# A nanobody against a mycobacterial Suppressor of fused-like protein

Our target is the Suppressor of fused-like domain-containing protein from Mycobacterium.

Target sequence: MSLDSVRAHLRDYFGVEPASASVTFLGVEPIEVLRFGVGELVNYVSLGCSREPPHVEVVLRLRDPGPATGLARSMAVLAATPAVEGVELVGDALIDLGAPLWTGAPFTAMLLGPSEIPDHDAVGFLSATPITATEAAWVRLKGADAMRQAWEHDGVDVLDPYRPAAQPH

Starting nanobody, numbered sequentially along the chain: EVQLVESGGGLVQPGGSLRLSCVGSGRTSGIYIMGWYRQAPGQEPEFLARISREGYAEYADSVKGRFTISRDLAKSTVYLQMDYLKPEDTAVYYCNAQGIVSARDAWGQGTQVTVSS

Computed backbone of the complex, before any changes:
């Protein structure tokens, strides 16, 4: 598998050319983050996470918040965790950065889940949904399925970059 | 493996203060976030506060302005200063510690806080 092949796959999938940023980490190959603007949506996709098992890249999708200073770095931090911490990223994993995902964001964590992007050459894709500290606490206590059920029940738009935390029932 | 031990709970009158401590031991180098939760009998657990390695703190609305979280990185210890305590703050208080990637990480066994006249 090659990251150039994955980049081409993503370009075909989104139908636009991405912007790119590269983030370096001590002792780890650089992580590239691609930004695809599609209509009123923006997608941030990692390139480099798939170097490590289980060979996935991560994608975060939002209604375009305009400038999201720091989001590419947050995505790169997530994407580097397999190499830095020796962990495997799987569906339903909770990623908690303990700091805003971008300047002014109400979200400090991400919940991984399935993605609509088709696998390419044994590289899979996981979605990363921005969540608040309160929601991260719910996931720790009750699991990812409970969080998703609460979102569905309350009609929460998880793509909304300004949304409040979901309320418990 | 990380082990967490809470201390500082007890009985206090309404309007009083308590300071909880949570000491981590074992393989603490992977700890990135420490935090506090509570559970009253018959109630669901509640997030209260957390603090990252960089010192970024976040609070639940229910305790904002009354509770302050702080951390001593050298001792792998987190503190919760609780002021203006109310009877509804009565609960078992639990410490939590985790790395960046977490599903369910280390939890302490809890310390009882009782606010009663």
């Amino acid at each position: 598998m090659s990251l150039d092949s994955v980049r081409a796959h993503l370009r075909d999938y989104f139908g636009v050319e991405p912007a790119s940023a590269s983030v370096t980490f001590l002792g780890v190959e650089p992580i590239e983050v691609l930004r695809f603007g599609v209509g009123e949506l923006v997608n941030y996709v990692s390139l480099g996470c798939s170097r490590e098992p289980p060979h996935v890249e991560v994608v975060l999708r939002l209604r375009d918040p305009g400038p999201a200073t720091g989001l590419a770095r947050s995505m790169a931090v997530l994407a580097a965790t397999p190499a830095v911490e020796g962990v495997e990223l799987v569906g339903d994993a909770l990623i908690d950065l303990g700091a805003p995902l971008w300047t002014g964001a109400p979200f400090t964590a991400m919940l991984l889940g399935p993605s609509e992007i088709p696998d390419h050459d044994a590289v899979g894709f996981l979605s990363a949904t921005p969540i608040t500290a309160t929601e991260a606490a719910w996931v720790r206590l009750k699991g990812a399925d409970a969080m998703r059920q609460a979102w569905e029940h309350d009609g929460v738009d998880v793509l909304d970059p300004y949304r409040p935390a979901a309320q418990p029932h | 493996e990380v082990q967490l031990v809470e201390s500082g709970g007890g009985l206090v009158q309404p309007g009083g203060s308590l300071r909880l401590s949570c000491v981590g031991s074992g393989r603490t180098s992977g700890i990135y976030i420490m935090g506090w939760y509570r559970q009253a009998p018959g109630q669901e657990p509640e997030f209260l506060a957390r603090i990252s390695r960089e010192g970024y703190a976040e609070y639940a609305d229910s305790v904002k302005g009354r509770f302050t979280i702080s951390r001593d990185l050298a001792k792998s210890t987190v503190y919760l200063q609780m002021d203006y305590l109310k009877p509804e703050d009565t609960a078992v208080y639990y410490c939590n510690a985790q790395g960046i990637v977490s599903a369910r990480d280390a939890w302490g066994q809890g310390t009882q806080v009782t606010v009663s006249s």

Every structure and every verdict on binding here is computed, and none has been checked by experiment.

## CDR1, CDR2 and the target's 96–100 stretch

We begin with I33K in the binder, which is predicted to impair binding relative to the starting design. Ile33, in CDR1, rests against the target's Asp96 and Gly98. A lysine might seem a natural partner for that aspartate, but the model cannot place this mutant reliably. Perhaps the spot needs a compact, nonpolar side chain. The starting design remains the template, our name for the best design so far.

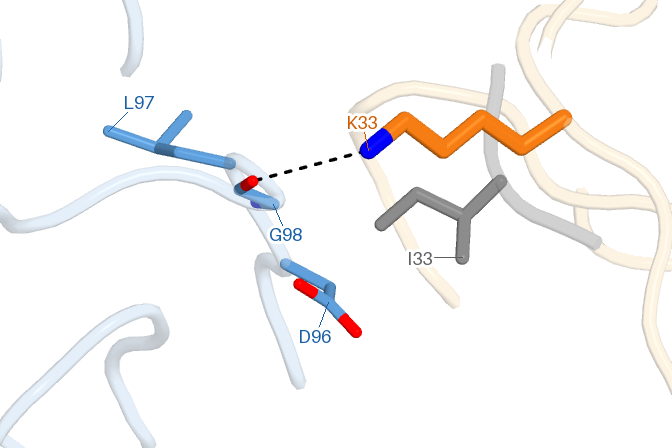
I33K near the target's Asp96, Leu97 and Gly98, with the old side chain in gray, the new one in orange and target residues in blue. These views use one predicted model apiece and draw its polar contacts as dashes; the description keeps to bonds found in a majority of the models.

Next comes S52N, in CDR2, with essentially no predicted effect. Ser52 lies against Gly98 in a target loop. The mutant's position on the target is uncertain, so we cannot say what the asparagine does, and we keep the serine.

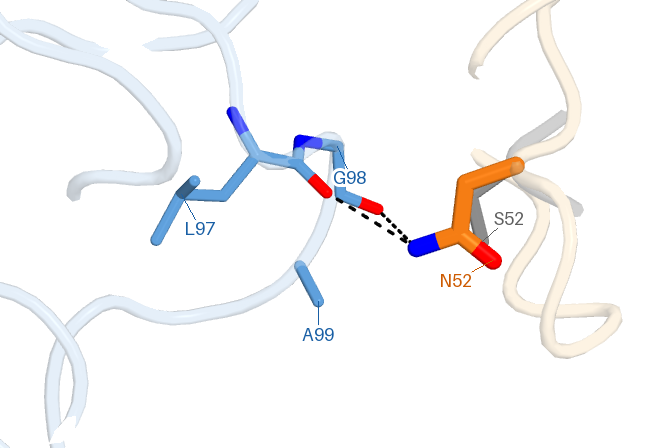
S52N beside the target's Leu97, Gly98 and Ala99.

Back in CDR1, I33E is computed to be unfavorable. Again no dependable binding geometry emerges. Glutamate would bring a negative charge toward the target's Asp96, but since lysine also fares poorly, losing the isoleucine's nonpolar contact is the simpler inference.

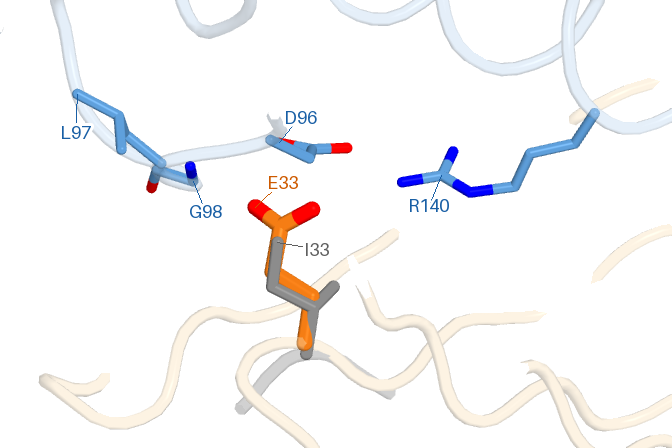
I33E laid onto the earlier design's pose, with the target's Asp96, Leu97, Gly98 and Arg140.

Now take I33T and Y56W together: the predicted effect is negative. Threonine makes position 33 smaller and more polar, while tryptophan enlarges the CDR2 ring that covers the target's Gly98, Ala99 and Pro100. The complex is poorly defined, and we cannot divide the blame between the replacements.

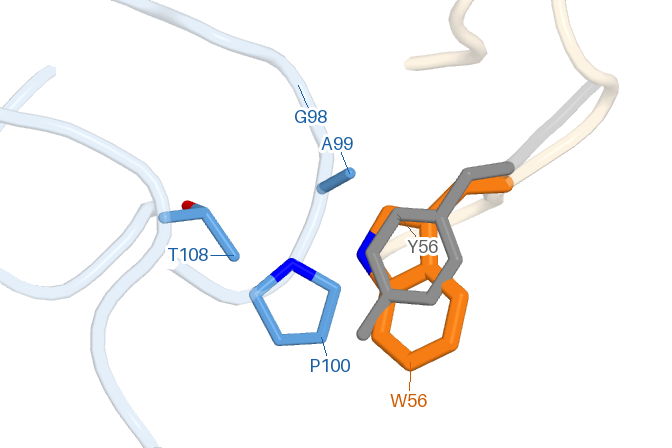
Y56W with the target's Gly98, Ala99, Pro100 and Thr108.

Another pair, Y32N and R104V, is predicted to improve binding. Tyr32, in CDR1, leans on the target's Leu97 and hydrogen-bonds to its backbone, whereas Asn32 only brushes Asp96 and Leu97. Position 104, in CDR3, makes no lasting contact as either arginine or valine. These contacts do not explain the gain, and neither replacement can claim it alone. Both enter the template.

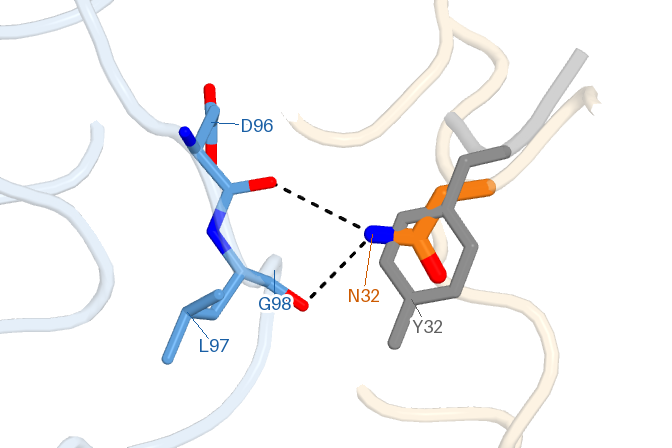
Y32N next to the target's Asp96, Leu97 and Gly98.

On this new template, Y56N leaves predicted binding about where it is. The tyrosine ring sits over the target's Ala99 and Pro100; asparagine gives that up and hydrogen-bonds to the backbone of Gly98. One interaction may compensate for the other. Tyr56 stays.

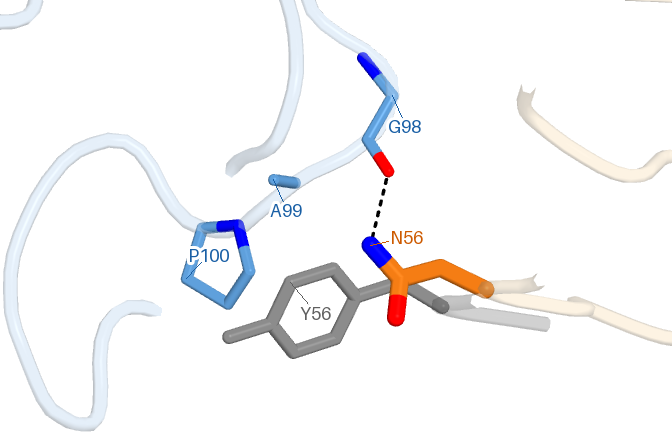
Y56N alongside the target's Gly98, Ala99 and Pro100.

## The target's strand and the loop that follows it

In CDR3, S102D is computed to be neutral. Ser102 nestles against the target's Leu94, and their backbones share a hydrogen bond, as neighboring strands do. Asp102 only grazes Leu94. The contacts do not tell us why that loss costs so little, and the template is unchanged.

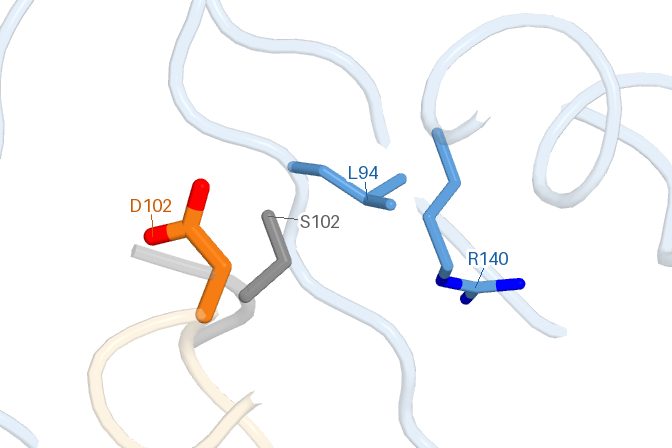
S102D with the target's Leu94 and Arg140.

With S52T, the predicted effect is strongly negative. Serine fits against the target's Gly98, but the threonine mutant has no well-determined placement. Threonine branches right beside the backbone, so its extra methyl group may crowd this close approach or strain CDR2.

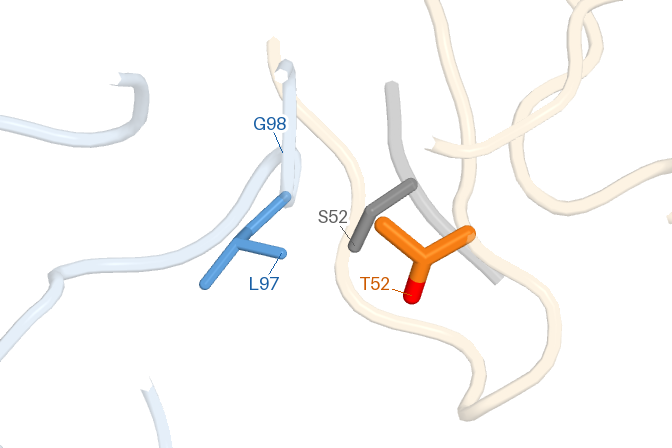
S52T facing the target's Leu97 and Gly98.

Y56F makes no appreciable difference to predicted binding. Phenylalanine covers the target's Ala99 and Pro100 just as tyrosine does, which suggests that the hydroxyl contributes little here. We carry on with tyrosine.

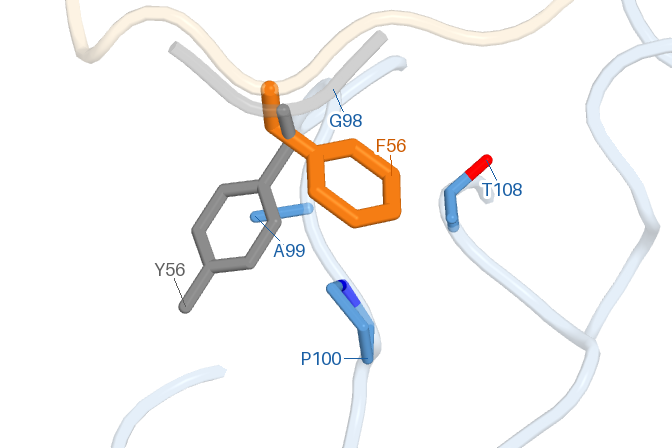
Y56F with the target's Gly98, Ala99, Pro100 and Thr108.

We return to S52N, now in the presence of Asn32 and Val104, and this time it is computed to be favorable. Asn52 keeps serine's contact with the target's Gly98 and adds a hydrogen bond to that residue's backbone. Glycine leaves its backbone accessible, and an amide plausibly reaches it better than a short hydroxyl. Notice that the same replacement is neutral in the starting design: the background matters. Asn52 joins the template.

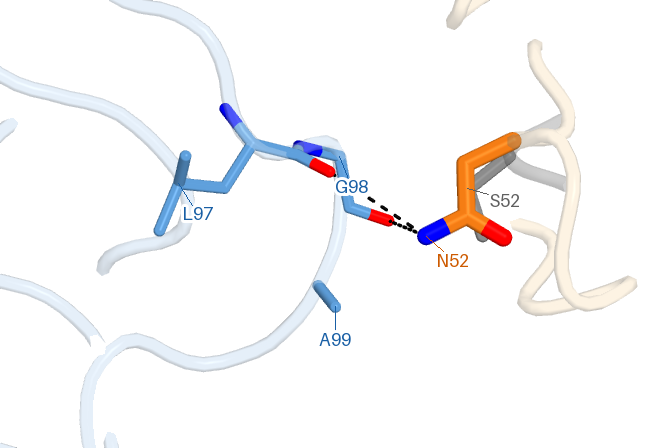
S52N against the target's Leu97, Gly98 and Ala99.

I100E, in CDR3, is predicted to impair binding severely. The binder's Ile100 forms a backbone-to-backbone hydrogen bond with the target's Asp96. Glutamate could in principle make that bond too, yet the model finds no convincing arrangement for the mutant. The likely trouble is the side chain, which puts a negative charge near Asp96 in place of a hydrophobic group.

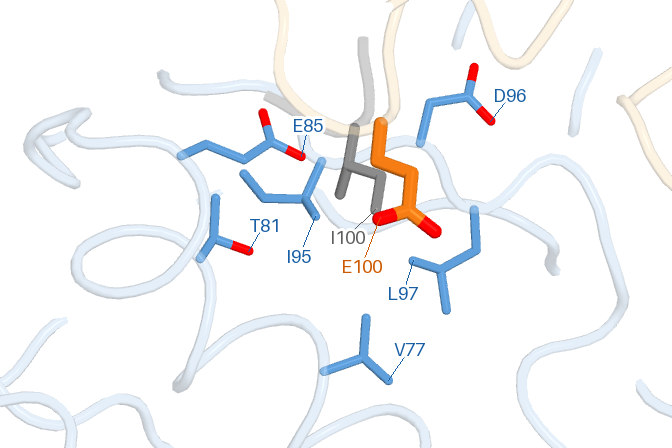
I100E among the target's Val77, Thr81, Glu85, Ile95, Asp96 and Leu97.

Combining N52S with A103V is computed to be unfavorable. In CDR3, Val103 reaches the target's Val87, where alanine has no stable contact. The binder's Val101 also picks up Leu89, and its Tyr56 picks up Thr108. But Ser52 loses the hydrogen bond to the target's Gly98, and the binder's Glu58 lets go of Thr108. Having already compared serine with asparagine, we can suspect the reversion, although the valine's own effect is unknown.

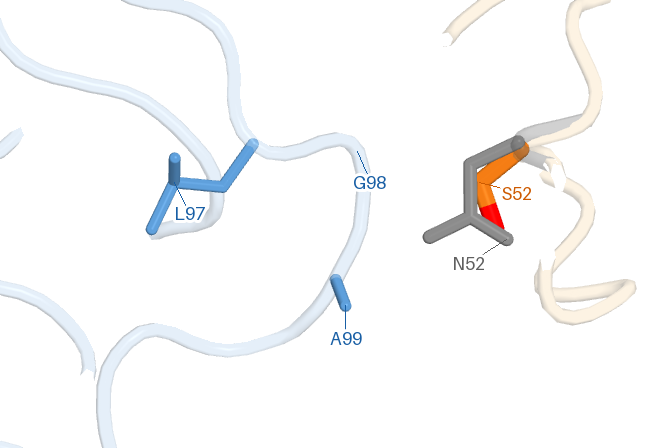
N52S beside the target's Leu97, Gly98 and Ala99.

## Around the target's Thr108 and Arg140

For Y56F with E58P, both in CDR2, the predicted effect is sharply negative. Phe56 spreads over the target's Gly98, Ala99, Pro100 and Thr108. Glu58 hydrogen-bonds to Thr108 and touches Ala133, while Pro58 retains only the Ala133 contact. Because Y56F alone is neutral on an earlier template, proline is the likelier cause. It removes the side-chain hydrogen bond and may also distort the binder's backbone.

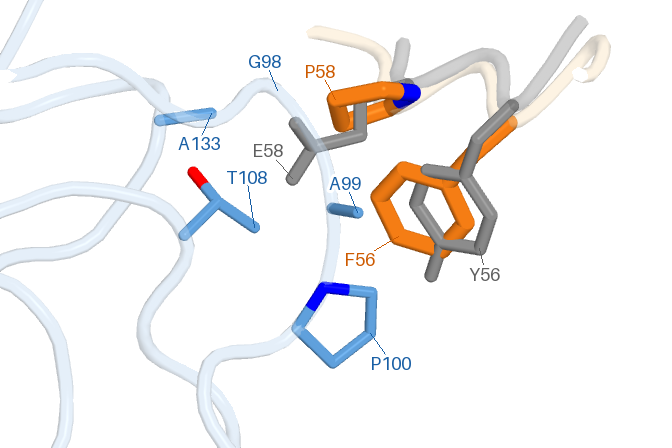
Y56F and E58P with the target's Gly98, Ala99, Pro100, Thr108 and Ala133.

Q98A, in CDR3, is predicted to improve binding greatly. The binder's Gln98 lies against Arg140, on a target helix, and hydrogen-bonds to it; alanine scarcely reaches it. But look at the neighbors: the binder's Ser102 now hydrogen-bonds to Arg140, and its Val101 gains contact with the target's Leu89. Removing the glutamine may give the arginine and CDR3 room to settle together, so a hydrogen bond is not always worth keeping. Ala98 goes into the template.

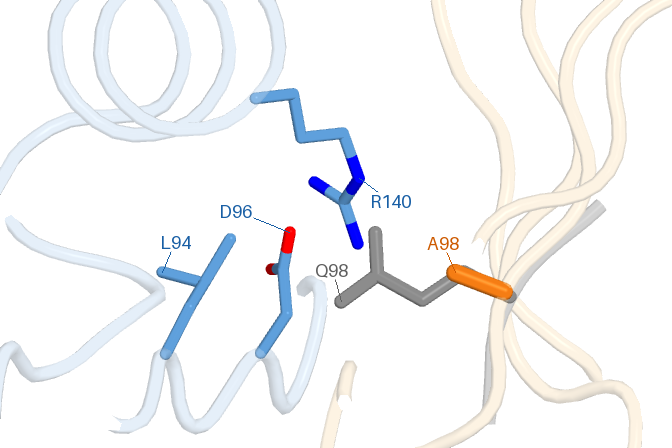
Q98A with the target's Leu94, Asp96 and Arg140.

Y56Q is computed to be highly unfavorable. Where tyrosine covers the target's Ala99 and Pro100, glutamine only skims the loop. Other contacts go too: the binder's Asn52 loses a hydrogen bond to the Leu97 backbone, Glu58 loses its bond to Thr108, and Val101 leaves Leu89. Asparagine is tolerated on an earlier template, so polarity alone is an unlikely explanation. The longer glutamine may simply offer neither the ring's surface nor asparagine's backbone bond. Tyr56 is retained.

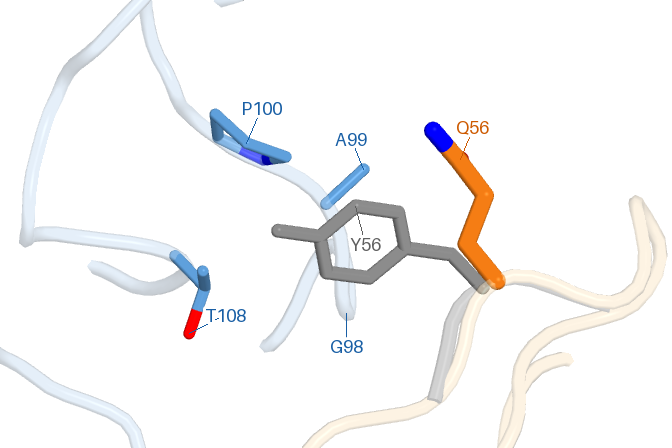
Y56Q near the target's Gly98, Ala99, Pro100 and Thr108.

## The interface as a whole

The best design carries Y32N, S52N, Q98A and R104V. Its predicted binding is far better than that of the starting design, and its interface is modelled with confidence.

Final sequence: EVQLVESGGGLVQPGGSLRLSCVGSGRTSGINIMGWYRQAPGQEPEFLARINREGYAEYADSVKGRFTISRDLAKSTVYLQMDYLKPEDTAVYYCNAAGIVSAVDAWGQGTQVTVSS

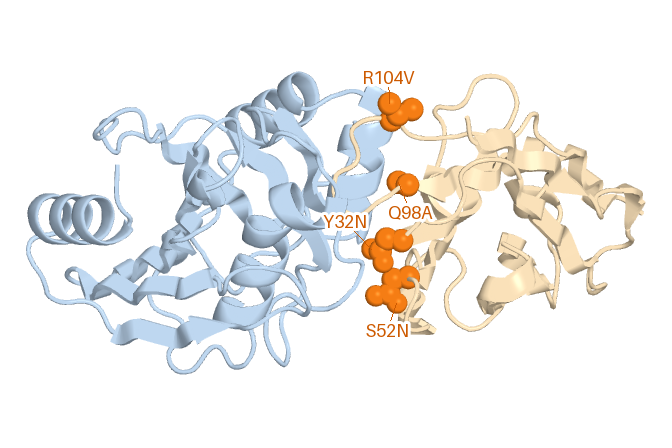
The final complex, with the target in pale blue, the binder in pale orange and side chains that differ from the start as orange spheres.

So what does this target want? The predictions favor a binder that engages the exposed backbone between the target's Leu94 and Gly98. The binder's Ile100 and Ser102 pair with the strand, while Asn32 and Asn52 supply hydrogen bonds along Asp96 to Gly98, though Asn32 is only ever tested together with Val104.

Around those bonds, the predictions favor nonpolar side chains: isoleucine at binder positions 33 and 100, and an aromatic ring at 56 over the target's Ala99 and Pro100, with asparagine tolerated there in one background. Position 58 does well with glutamate bonded to the target's Thr108. Position 98 does better small, apparently leaving the target's Arg140 to the binder's Ser102 and to a salt bridge with Asp105.

Other modelled contacts are never varied. The binder's Val101 fits among the target's Thr81, Val87, Leu89 and Ile95. Framework residues Tyr37, Pro45, Phe47 and Trp107 cover the target's Ala137 and Leu141, and the binder's Arg50 and Glu44 form salt bridges with Asp96 and Lys142, respectively.

The predictions argue against either charge at binder position 33, glutamate at 100, threonine at 52, glutamine at 56 and, probably, proline at 58.